Shaping a minibinder for a DUF1934 domain-containing protein

The chemical problem at this site is a surface built largely from beta strands, where greasy and aromatic side chains lie close to glutamates, glutamines and an arginine. A binder has to cover the nonpolar parts without stranding polar groups that would otherwise be in water. The target is a DUF1934 domain-containing protein from Fructilactobacillus lindneri, possibly one domain of it, and the binder is a 63-residue minibinder. All structures and binding effects here are computed, not measured.

Target sequence: MALKLNHKITGLRRQEMDKKKRGQKISVVIDTQITQEQQSEKHHFAETGQLINIKENWYIRFVEHSETGEVPVTFRVDDSHEVRLTRKAESQLNLLFKQDEKTDNYYVTPYGTMNITVFASKVDAMIDVKNTSGQIEVSYQIITDGETVGNYQIKLHFNA

Starting binder: MINEENKLKFLVFILPVPGGKENIITIYFKYGEHTKLITIYDGKLTKEELIELAEEFIKEVEQ

The predicted pose of the binder on its target:
């Protein structure tokens, strides 16, 4: 006569899912161009960072490593494909880019807080959630008192 | 010298994009209808130096 035994199997508690709050690790490649007073400067660098989703907003975050220290940078893409750049160095840069629109932005420096006008001629953002990849491209001018201070371009690519 | 109608305005930009390796400092001055843009590539500007540049600009405008 065969004896049948029932073992009660106790499952482990499910770990709380919070991966959206911590973000996904990404590799970020950034190309920038600055044109001021008929001089042009280009920069290319790569960092590790995070892709974070909060409701309708996507955040690409990384830290620049430079001779002067670590500089946190955040790009926010909203559901209207508007882009916000925050860069926290000695100066606190916070720019909102809207395609073909002027925005008024605050720029905090050691010399005071200033209101600057940004005109974005190109605001392109694409995020492929399935593949954890994407790109951001912005082209813009900084304008004060009706005069263009400079022309700027940022291209950002990221992948897992 | 009375400058209420010719109030000095200035803006100072330091590396306005991610990734600059040198401190590029751009200074915009406006005094009355006159403007001047100065770019400093060596990356250092004290408040006293900013004031000196502003005073030089005003002197140029008022000669």
């Amino acid at each position: 006569m065969a004896l049948k035994l029932n073992h009660k199997i106790t499952g482990l508690r499910r770990q709380e899912m919070d991966k959206k709050k911590r973000g996904q690790k990404i590799s970020v490649v950034i190309d920038t161009q600055i044109t001021q007073e008929q001089q042009s400067e280009k920069h290319h660098f790569a960092e590790t960072g995070q892709l974070i989703n909060i409701k309708e907003n996507w955040y690409i975050r990384f830290v620049e490593h430079s001779e002067t220290g670590e500089v946190p940078v955040t790009f926010r893409v909203d559901d209207s494909h508007e882009v916000r750049l925050t860069r926290k160095a000695e100066s606190q840069l916070n720019l909102l880019f809207k395609q073909d629109e002027k925005t008024d932005n605050y720029y905090v420096t050691p010399y005071g807080t200033m209101n600057i006008t940004v005109f974005a001629s190109k605001v392109d953002a694409m995020i492929d959630v399935k593949n954890t990849s994407g790109q951001i491209e912005v082209s813009y001018q900084i304008i004060t008192d009706g005069e263009t201070v400079g022309n700027y371009q940022i291209k950002l690519h990221f992948n897992a | 010298m009375i400058n209420e109608e010719n109030k000095l305005k200035f803006l100072v930009f330091i590396l306005p994009v991610p990734g600059g390796k040198e401190n590029i400092i751009t200074i915009y001055f406006k005094y009355g209808e006159h403007t001047k843009l100065i770019t400093i590539y060596d990356g250092k500007l004290t408040k006293e130096e900013l004031i000196e540049l502003a005073e030089e600009f005003i002197k140029e405008v008022e000669q």

Each mutant is made from the incumbent, meaning the best design so far, and compared with it. Substitutions always refer to the binder.

With E22->P, the predicted interface is about as good as the incumbent's. The binder's loop glutamate sits near target E41, a like charge, while proline makes no lasting contact. Removing that apparent repulsion buys nothing, perhaps because solvent already screens it. The starting design stays.

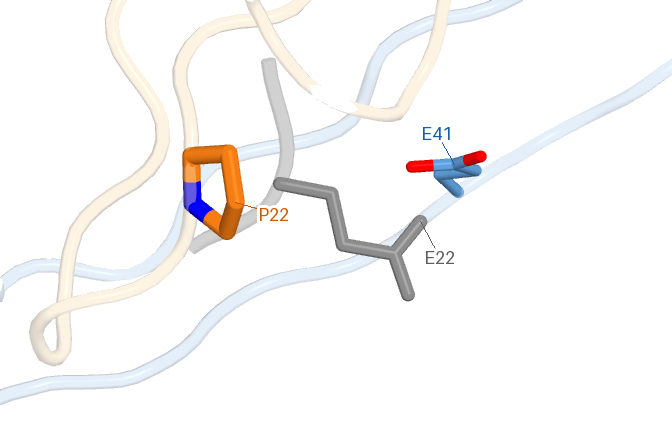
E22->P near target E41, with the old side chain gray, the new one orange and target residues blue. Here and below, any dashes link polar atoms that lie close in one sampled model; some don't hold up in repeat predictions, and the text doesn't count them.

The predicted consequence of K9->R is preserved binding. Either side chain reaches from the binder's first strand to form a salt bridge with target D145, so the two cations look interchangeable. Lysine stays.

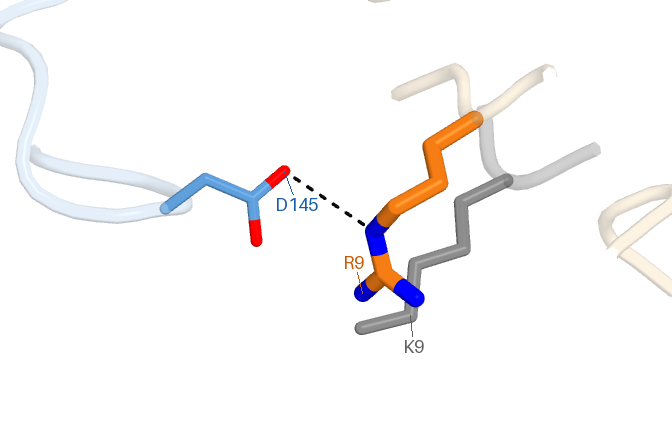
K9->R beside target D145.

F10->M/K30->L/L37->Y is likely neutral relative to the incumbent. Binder position 10 gives up target M114 and position 30 gives up target D145, while the tyrosine on the third strand rests against target E37 as leucine did. Those contacts may be dispensable, or gains and losses may cancel. None of the substitutions is kept.

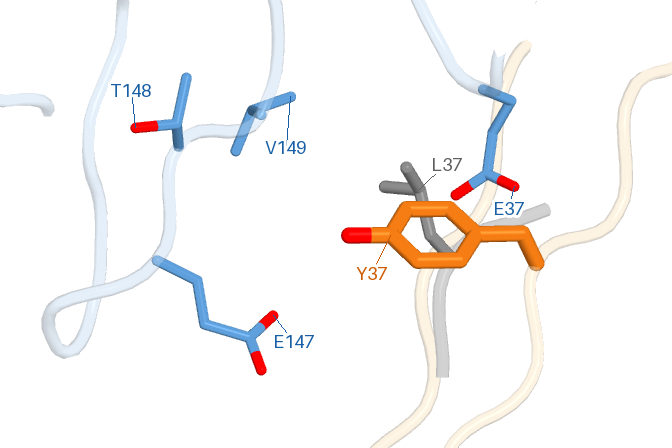
L37->Y with target E37, E147, T148 and V149.

For P16->T/P18->E/L45->Q, the predicted verdict is unfavorable, and the mutant cannot be placed reliably. In the incumbent, binder P16 lies against target Y152, P18 sits among target F45, F75, L85 and I154, and L45 covers target Y111. Each substitution makes a nonpolar contact polar, and losing the prolines may also loosen the loop. The blame cannot be divided from this mutant.

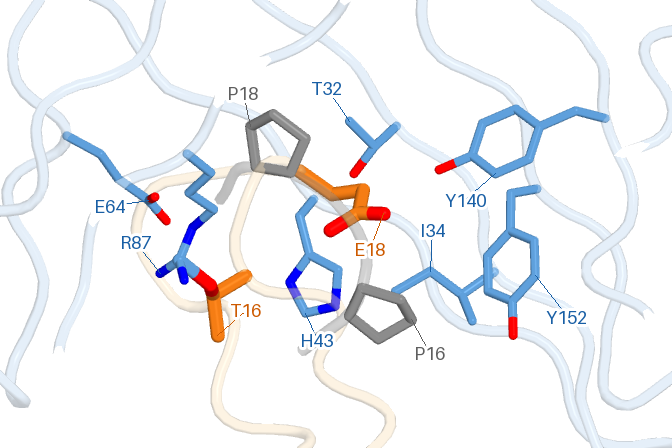
P16->T and P18->E with target T32, I34, H43, E64, R87, Y140 and Y152.

Predicted binding decreases with P18->F/Y28->R/Y41->Q, again without a trustworthy bound structure. Phenylalanine keeps position 18 hydrophobic but is much larger than proline and may not fit. The binder also loses the rings that met target T144 and Q39, so the cause is open.

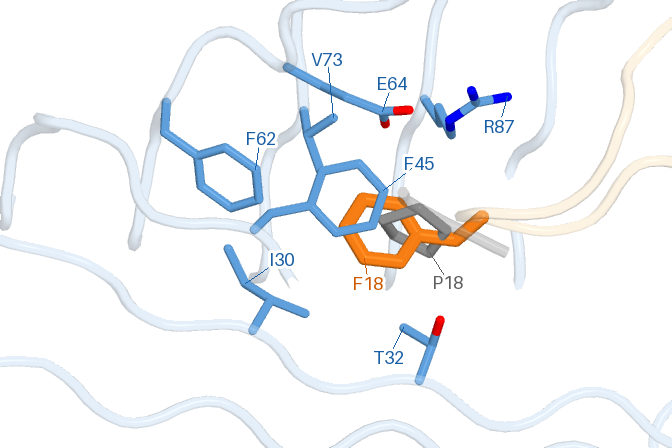
P18->F with target I30, T32, F45, F62, E64, V73 and R87.

The F10->Y/V17->I/T35->Y change is expected to hurt binding, and its placement on the target is uncertain. In the incumbent, binder F10 touches target M114, V17 nestles among target T32, I34 and Y152, and T35 only grazes target E147. All three side chains grow, so crowding is plausible, though it cannot be located.

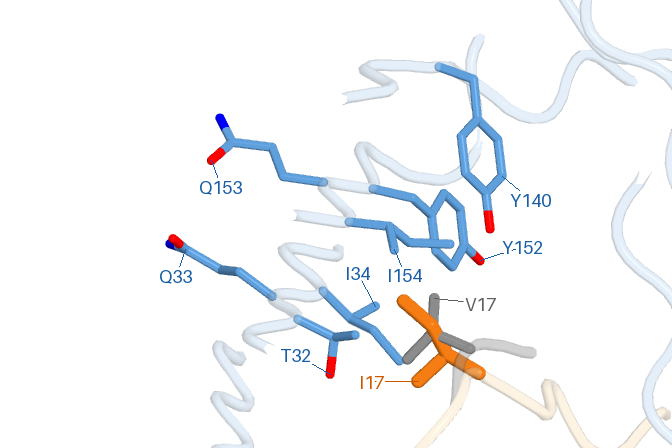
V17->I among target T32, I34, Y140, Y152 and I154.

With L50->A, the interface is likely on a par with the incumbent's. The binder's helix loses its leucine contact with target Y111. That ring also meets binder V12, L45 and K47, which may explain the tolerance. Leucine stays.

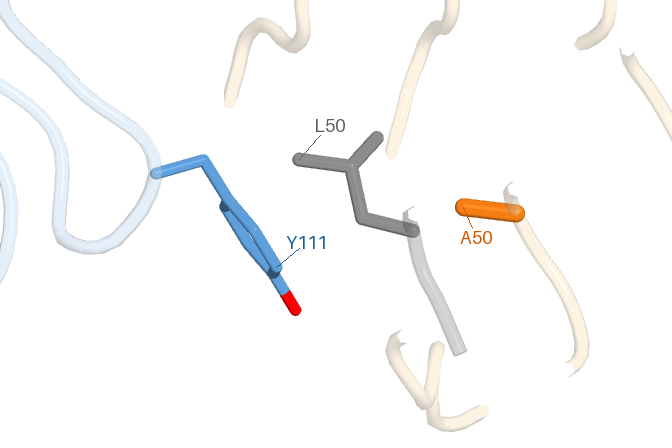
L50->A beside target Y111.

The predicted consequence of L15->A/G20->A/T26->Y is strengthened binding. Binder A15 keeps the backbone hydrogen bond to target R87, and A20 brushes target I34, E41, H43 and R87. On the second strand, threonine's hydrogen bond to target Q36 gives way to one from the longer tyrosine to target E41. Binder E22 and K30 also gain salt bridges with target R87 and E147. No substitution can take the credit alone, and all three enter the new incumbent.

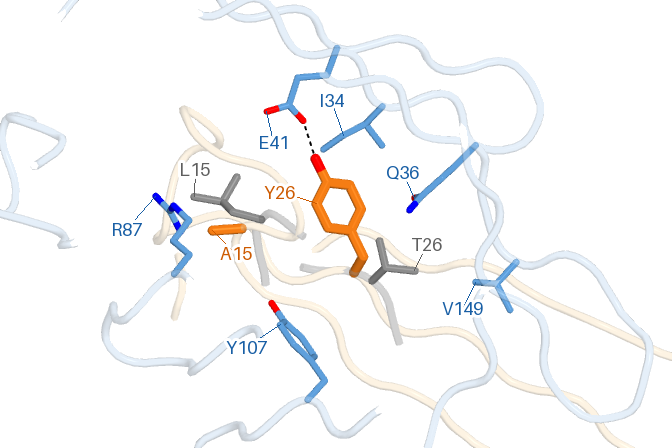
L15->A and T26->Y with target I34, Q36, E41, R87, Y107 and V149.

P18->E is likely strongly detrimental relative to the incumbent, and no dependable complex emerges. The binder's proline fills the hydrophobic pocket of target F45, F75, L85 and I154 while its backbone hydrogen-bonds to target T32. A carboxylate there would presumably shed its water for little return, and the loop would lose proline's rigidity. This substitution could by itself account for the earlier loss with P16->T/P18->E/L45->Q.

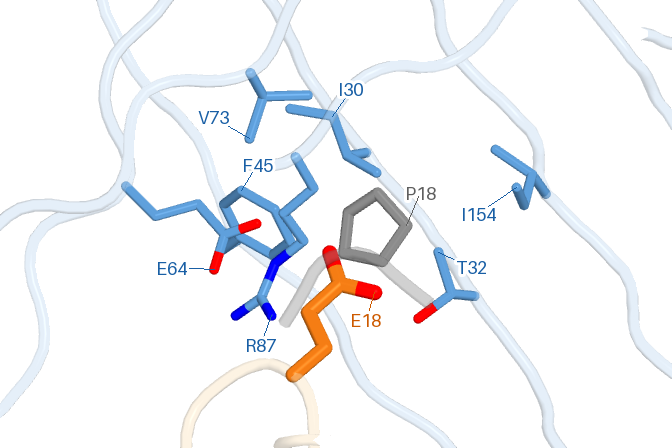
P18->E laid onto the earlier design's pose, with target I30, T32, F45, E64, V73, R87 and I154.

Looking at L37->F, the predicted verdict is favorable. The ring keeps leucine's contacts with target Q36 and E37 and extends to target V149, which binder L11 now touches too. Better nonpolar coverage probably outweighs the lost backbone hydrogen bond from binder P16 to target Y140. F37 is carried forward.

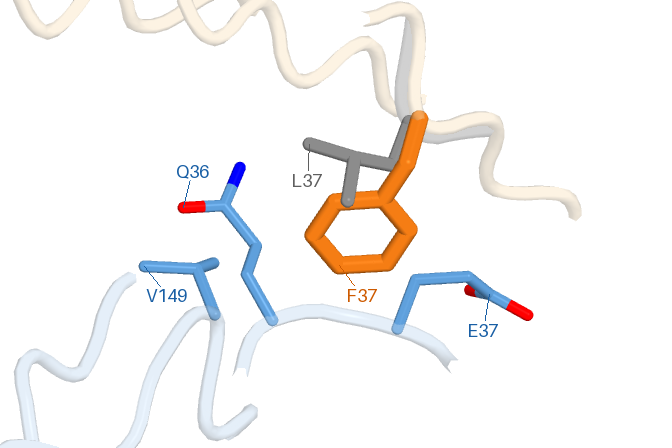
L37->F with target Q36, E37 and V149.

No real change in binding is predicted for I25->R. Isoleucine on the second strand only skims target Y111, whereas arginine lies against it, hydrogen-bonds to it and forms a salt bridge with target E90. The cost of desolvating and ordering a long charged side chain may cancel those gains, and binder F10 loses target M114. Isoleucine stays.

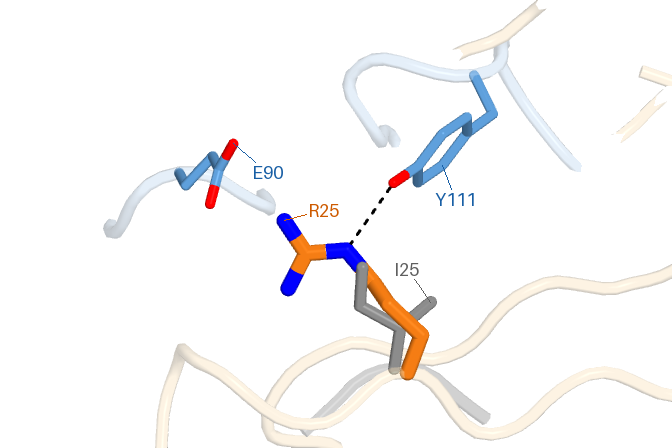
I25->R with target E90 and Y111.

The F10->Y change is expected to be neutral for binding. The ring still meets target M114, and its hydroxyl adds a hydrogen bond to the backbone of target Y111, perhaps merely replacing one to water. It is not kept, but it shifts suspicion in F10->Y/V17->I/T35->Y toward the other substitutions, allowing for the different background.

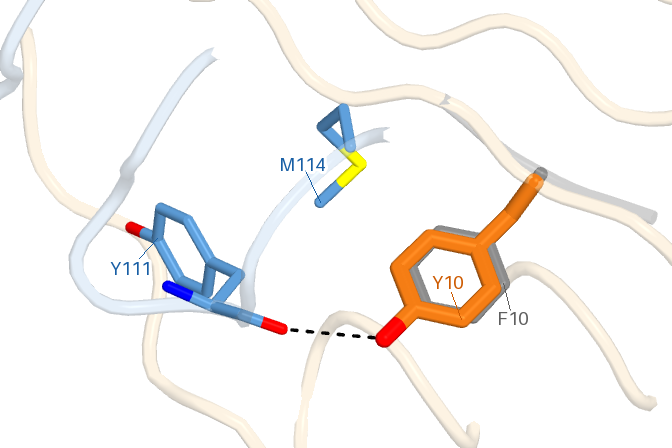
F10->Y with target Y111 and M114.

With Y28->F, the interface is likely better than the incumbent's. This second-strand ring stays against target T144 and V149 and trades a hydrogen bond to target E147 for a nonpolar contact with it. Binder T35 settles against E147 as well. The hydroxyl apparently did not repay its desolvation, and F28 joins the incumbent.

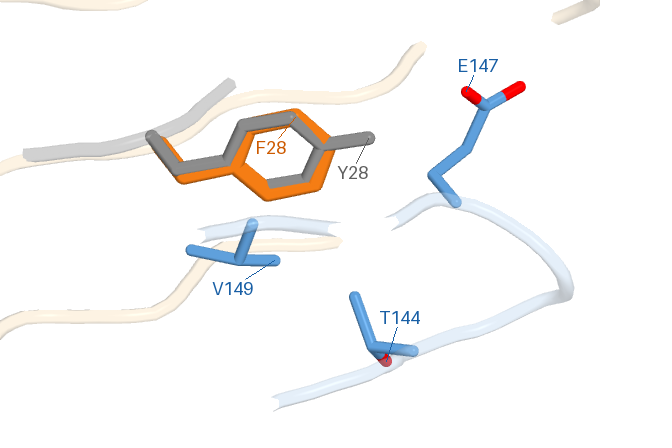
Y28->F with target T144, E147 and V149.

The predicted consequence of L45->Y is greatly weakened binding. The binder's loop keeps its backbone hydrogen bond to target Y111 but loses the side-chain contact. Binder F10 and V12 also come away from target M114, and L11 from target I116. The larger ring seems to fit poorly and disturb the first strand, so leucine stays.

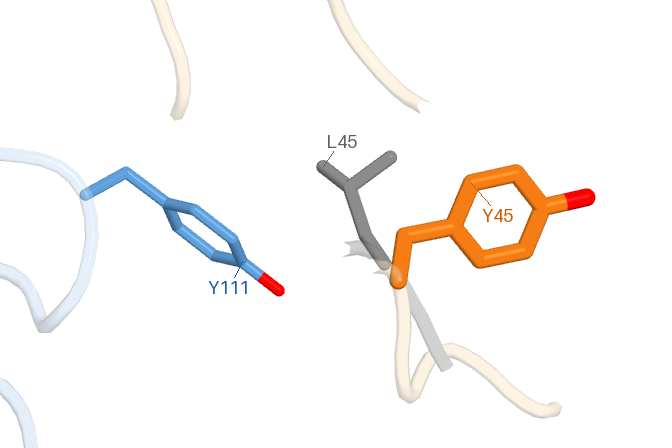
L45->Y beside target Y111.

F37->W is likely detrimental relative to the incumbent. Tryptophan retains target Q36 and V149 but loses E37, and binder F13, Y26 and F28 lose target I116, I34 and E147, respectively. Since phenylalanine beat leucine here, I infer a best size that indole overshoots. F37 stays.

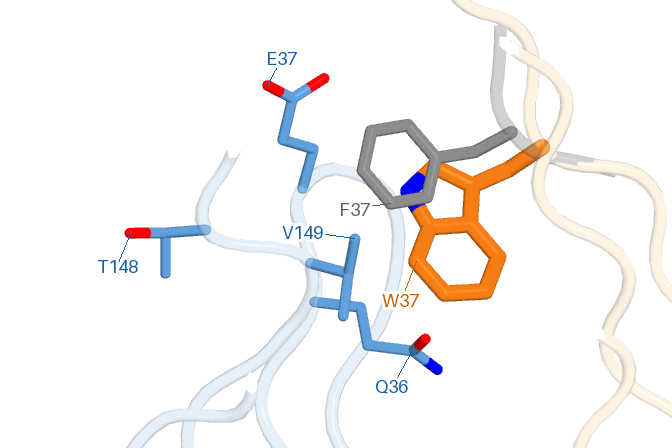
F37->W with target Q36, E37, T148 and V149.

For F13->L, the predicted verdict is favorable. The smaller first-strand side chain keeps target Y107 and I142 but lets go of I116 and V149. Binder P16 regains its backbone hydrogen bond to target Y140, K30 gains a salt bridge with target D145, and I14 meets target Y111, while A15 loses its bond to target R87. Less bulk may let the neighboring loop seat better. L13 is carried forward.

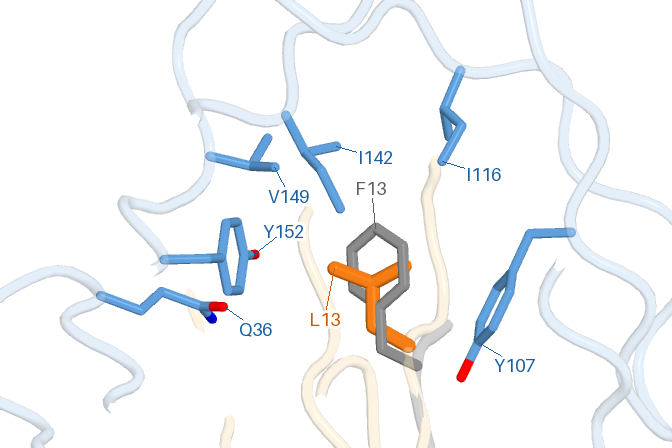
F13->L with target Q36, Y107, I116, I142, V149 and Y152.

Predicted binding is essentially unchanged by E22->P on this background. The substitution now removes a salt bridge with target R87, leaving proline just within reach of target T68. The backbones of binder A15 and A20 hydrogen-bond to R87 instead, which may compensate, although P16 loses target Y140 and Y152. Glutamate stays.

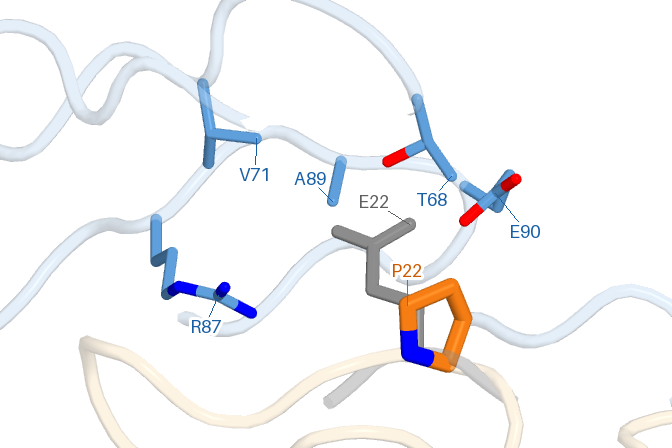
E22->P with target T68, V71, R87, A89 and E90.

The A20->G/Y26->R/T35->Y change is expected to be neutral for binding. Binder position 20 remains a glancing contact, and position 35 still meets target E147. Arginine keeps target I34, drops Q36 and replaces tyrosine's hydrogen bond to target E41 with a salt bridge, so either may serve there. Nothing is kept. Tolerance of Y35 in this company makes V17->I the leading suspect in F10->Y/V17->I/T35->Y, though it is never tested alone.

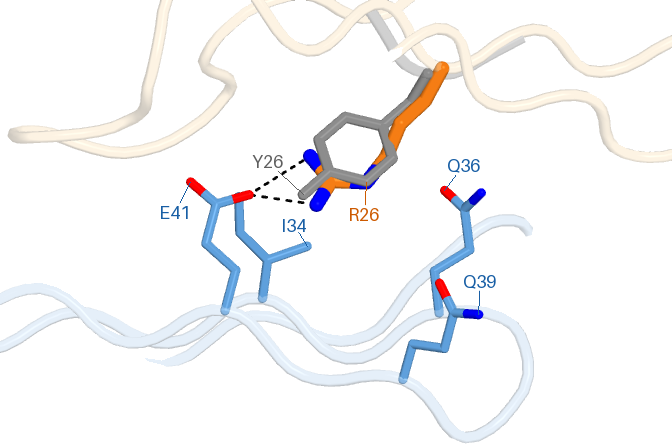
Y26->R with target I34, Q36, Q39 and E41.

With V17->A, the interface is likely worse than the incumbent's. The loop valine touches target T32, I34, Y152 and I154, whereas alanine reaches only I34. Binder L13 loses target I142, and P16 its bond to target Y140. Valine probably both fills this hollow and steadies its neighbors, and it stays.

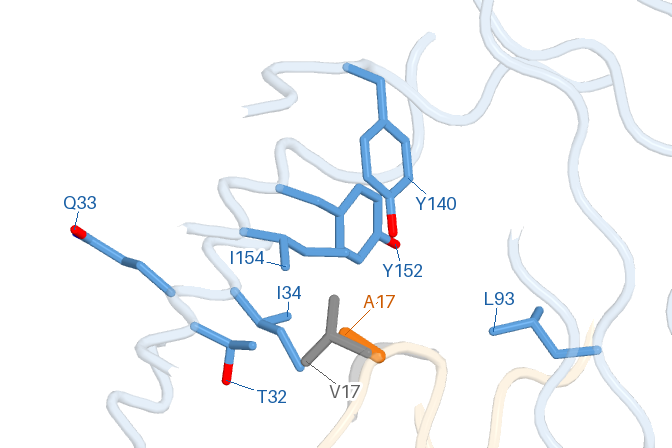
V17->A among target T32, I34, L93, Y140, Y152 and I154.

The best design overall carries F13->L/L15->A/G20->A/T26->Y/Y28->F/L37->F. It is predicted to bind far better than the start, with a confidently modelled interface.

Final binder: MINEENKLKFLVLIAPVPGAKENIIYIFFKYGEHTKFITIYDGKLTKEELIELAEEFIKEVEQ

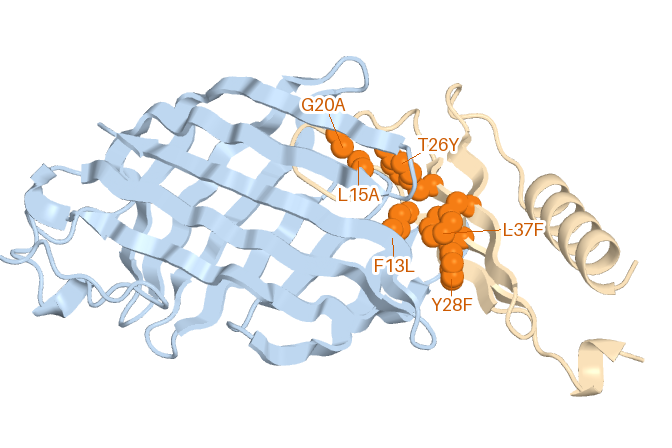
The final complex, with the target pale blue, the binder pale orange and side chains that differ from the start as orange spheres.

What the predictions favor for this target is closely fitted nonpolar side chains. The binder's loop appears to be the anchor, with P18 in the pocket of target F45, F75, L85 and I154, V17 against target T32, I34 and Y152, and backbone hydrogen bonds from I14, P16, P18 and G19. Around it, they favor leucine at binder position 13 against target Y107 and I142, leucine at 45 against target Y111, and phenylalanines at 28 and 37 over target V149. Position 26 seems suited to a long side chain that crosses target I34 and offers a donor to target E41, though that evidence comes from combined substitutions.

The predictions argue against an acid at binder position 18, trimming 17 to alanine, and oversized rings at 37 or 45. Added hydrogen bonds or salt bridges at 10 and 25 bring no predicted gain, and 9, 22 and 50 tolerate the substitutions tried, so shape deserves attention before extra polar contacts.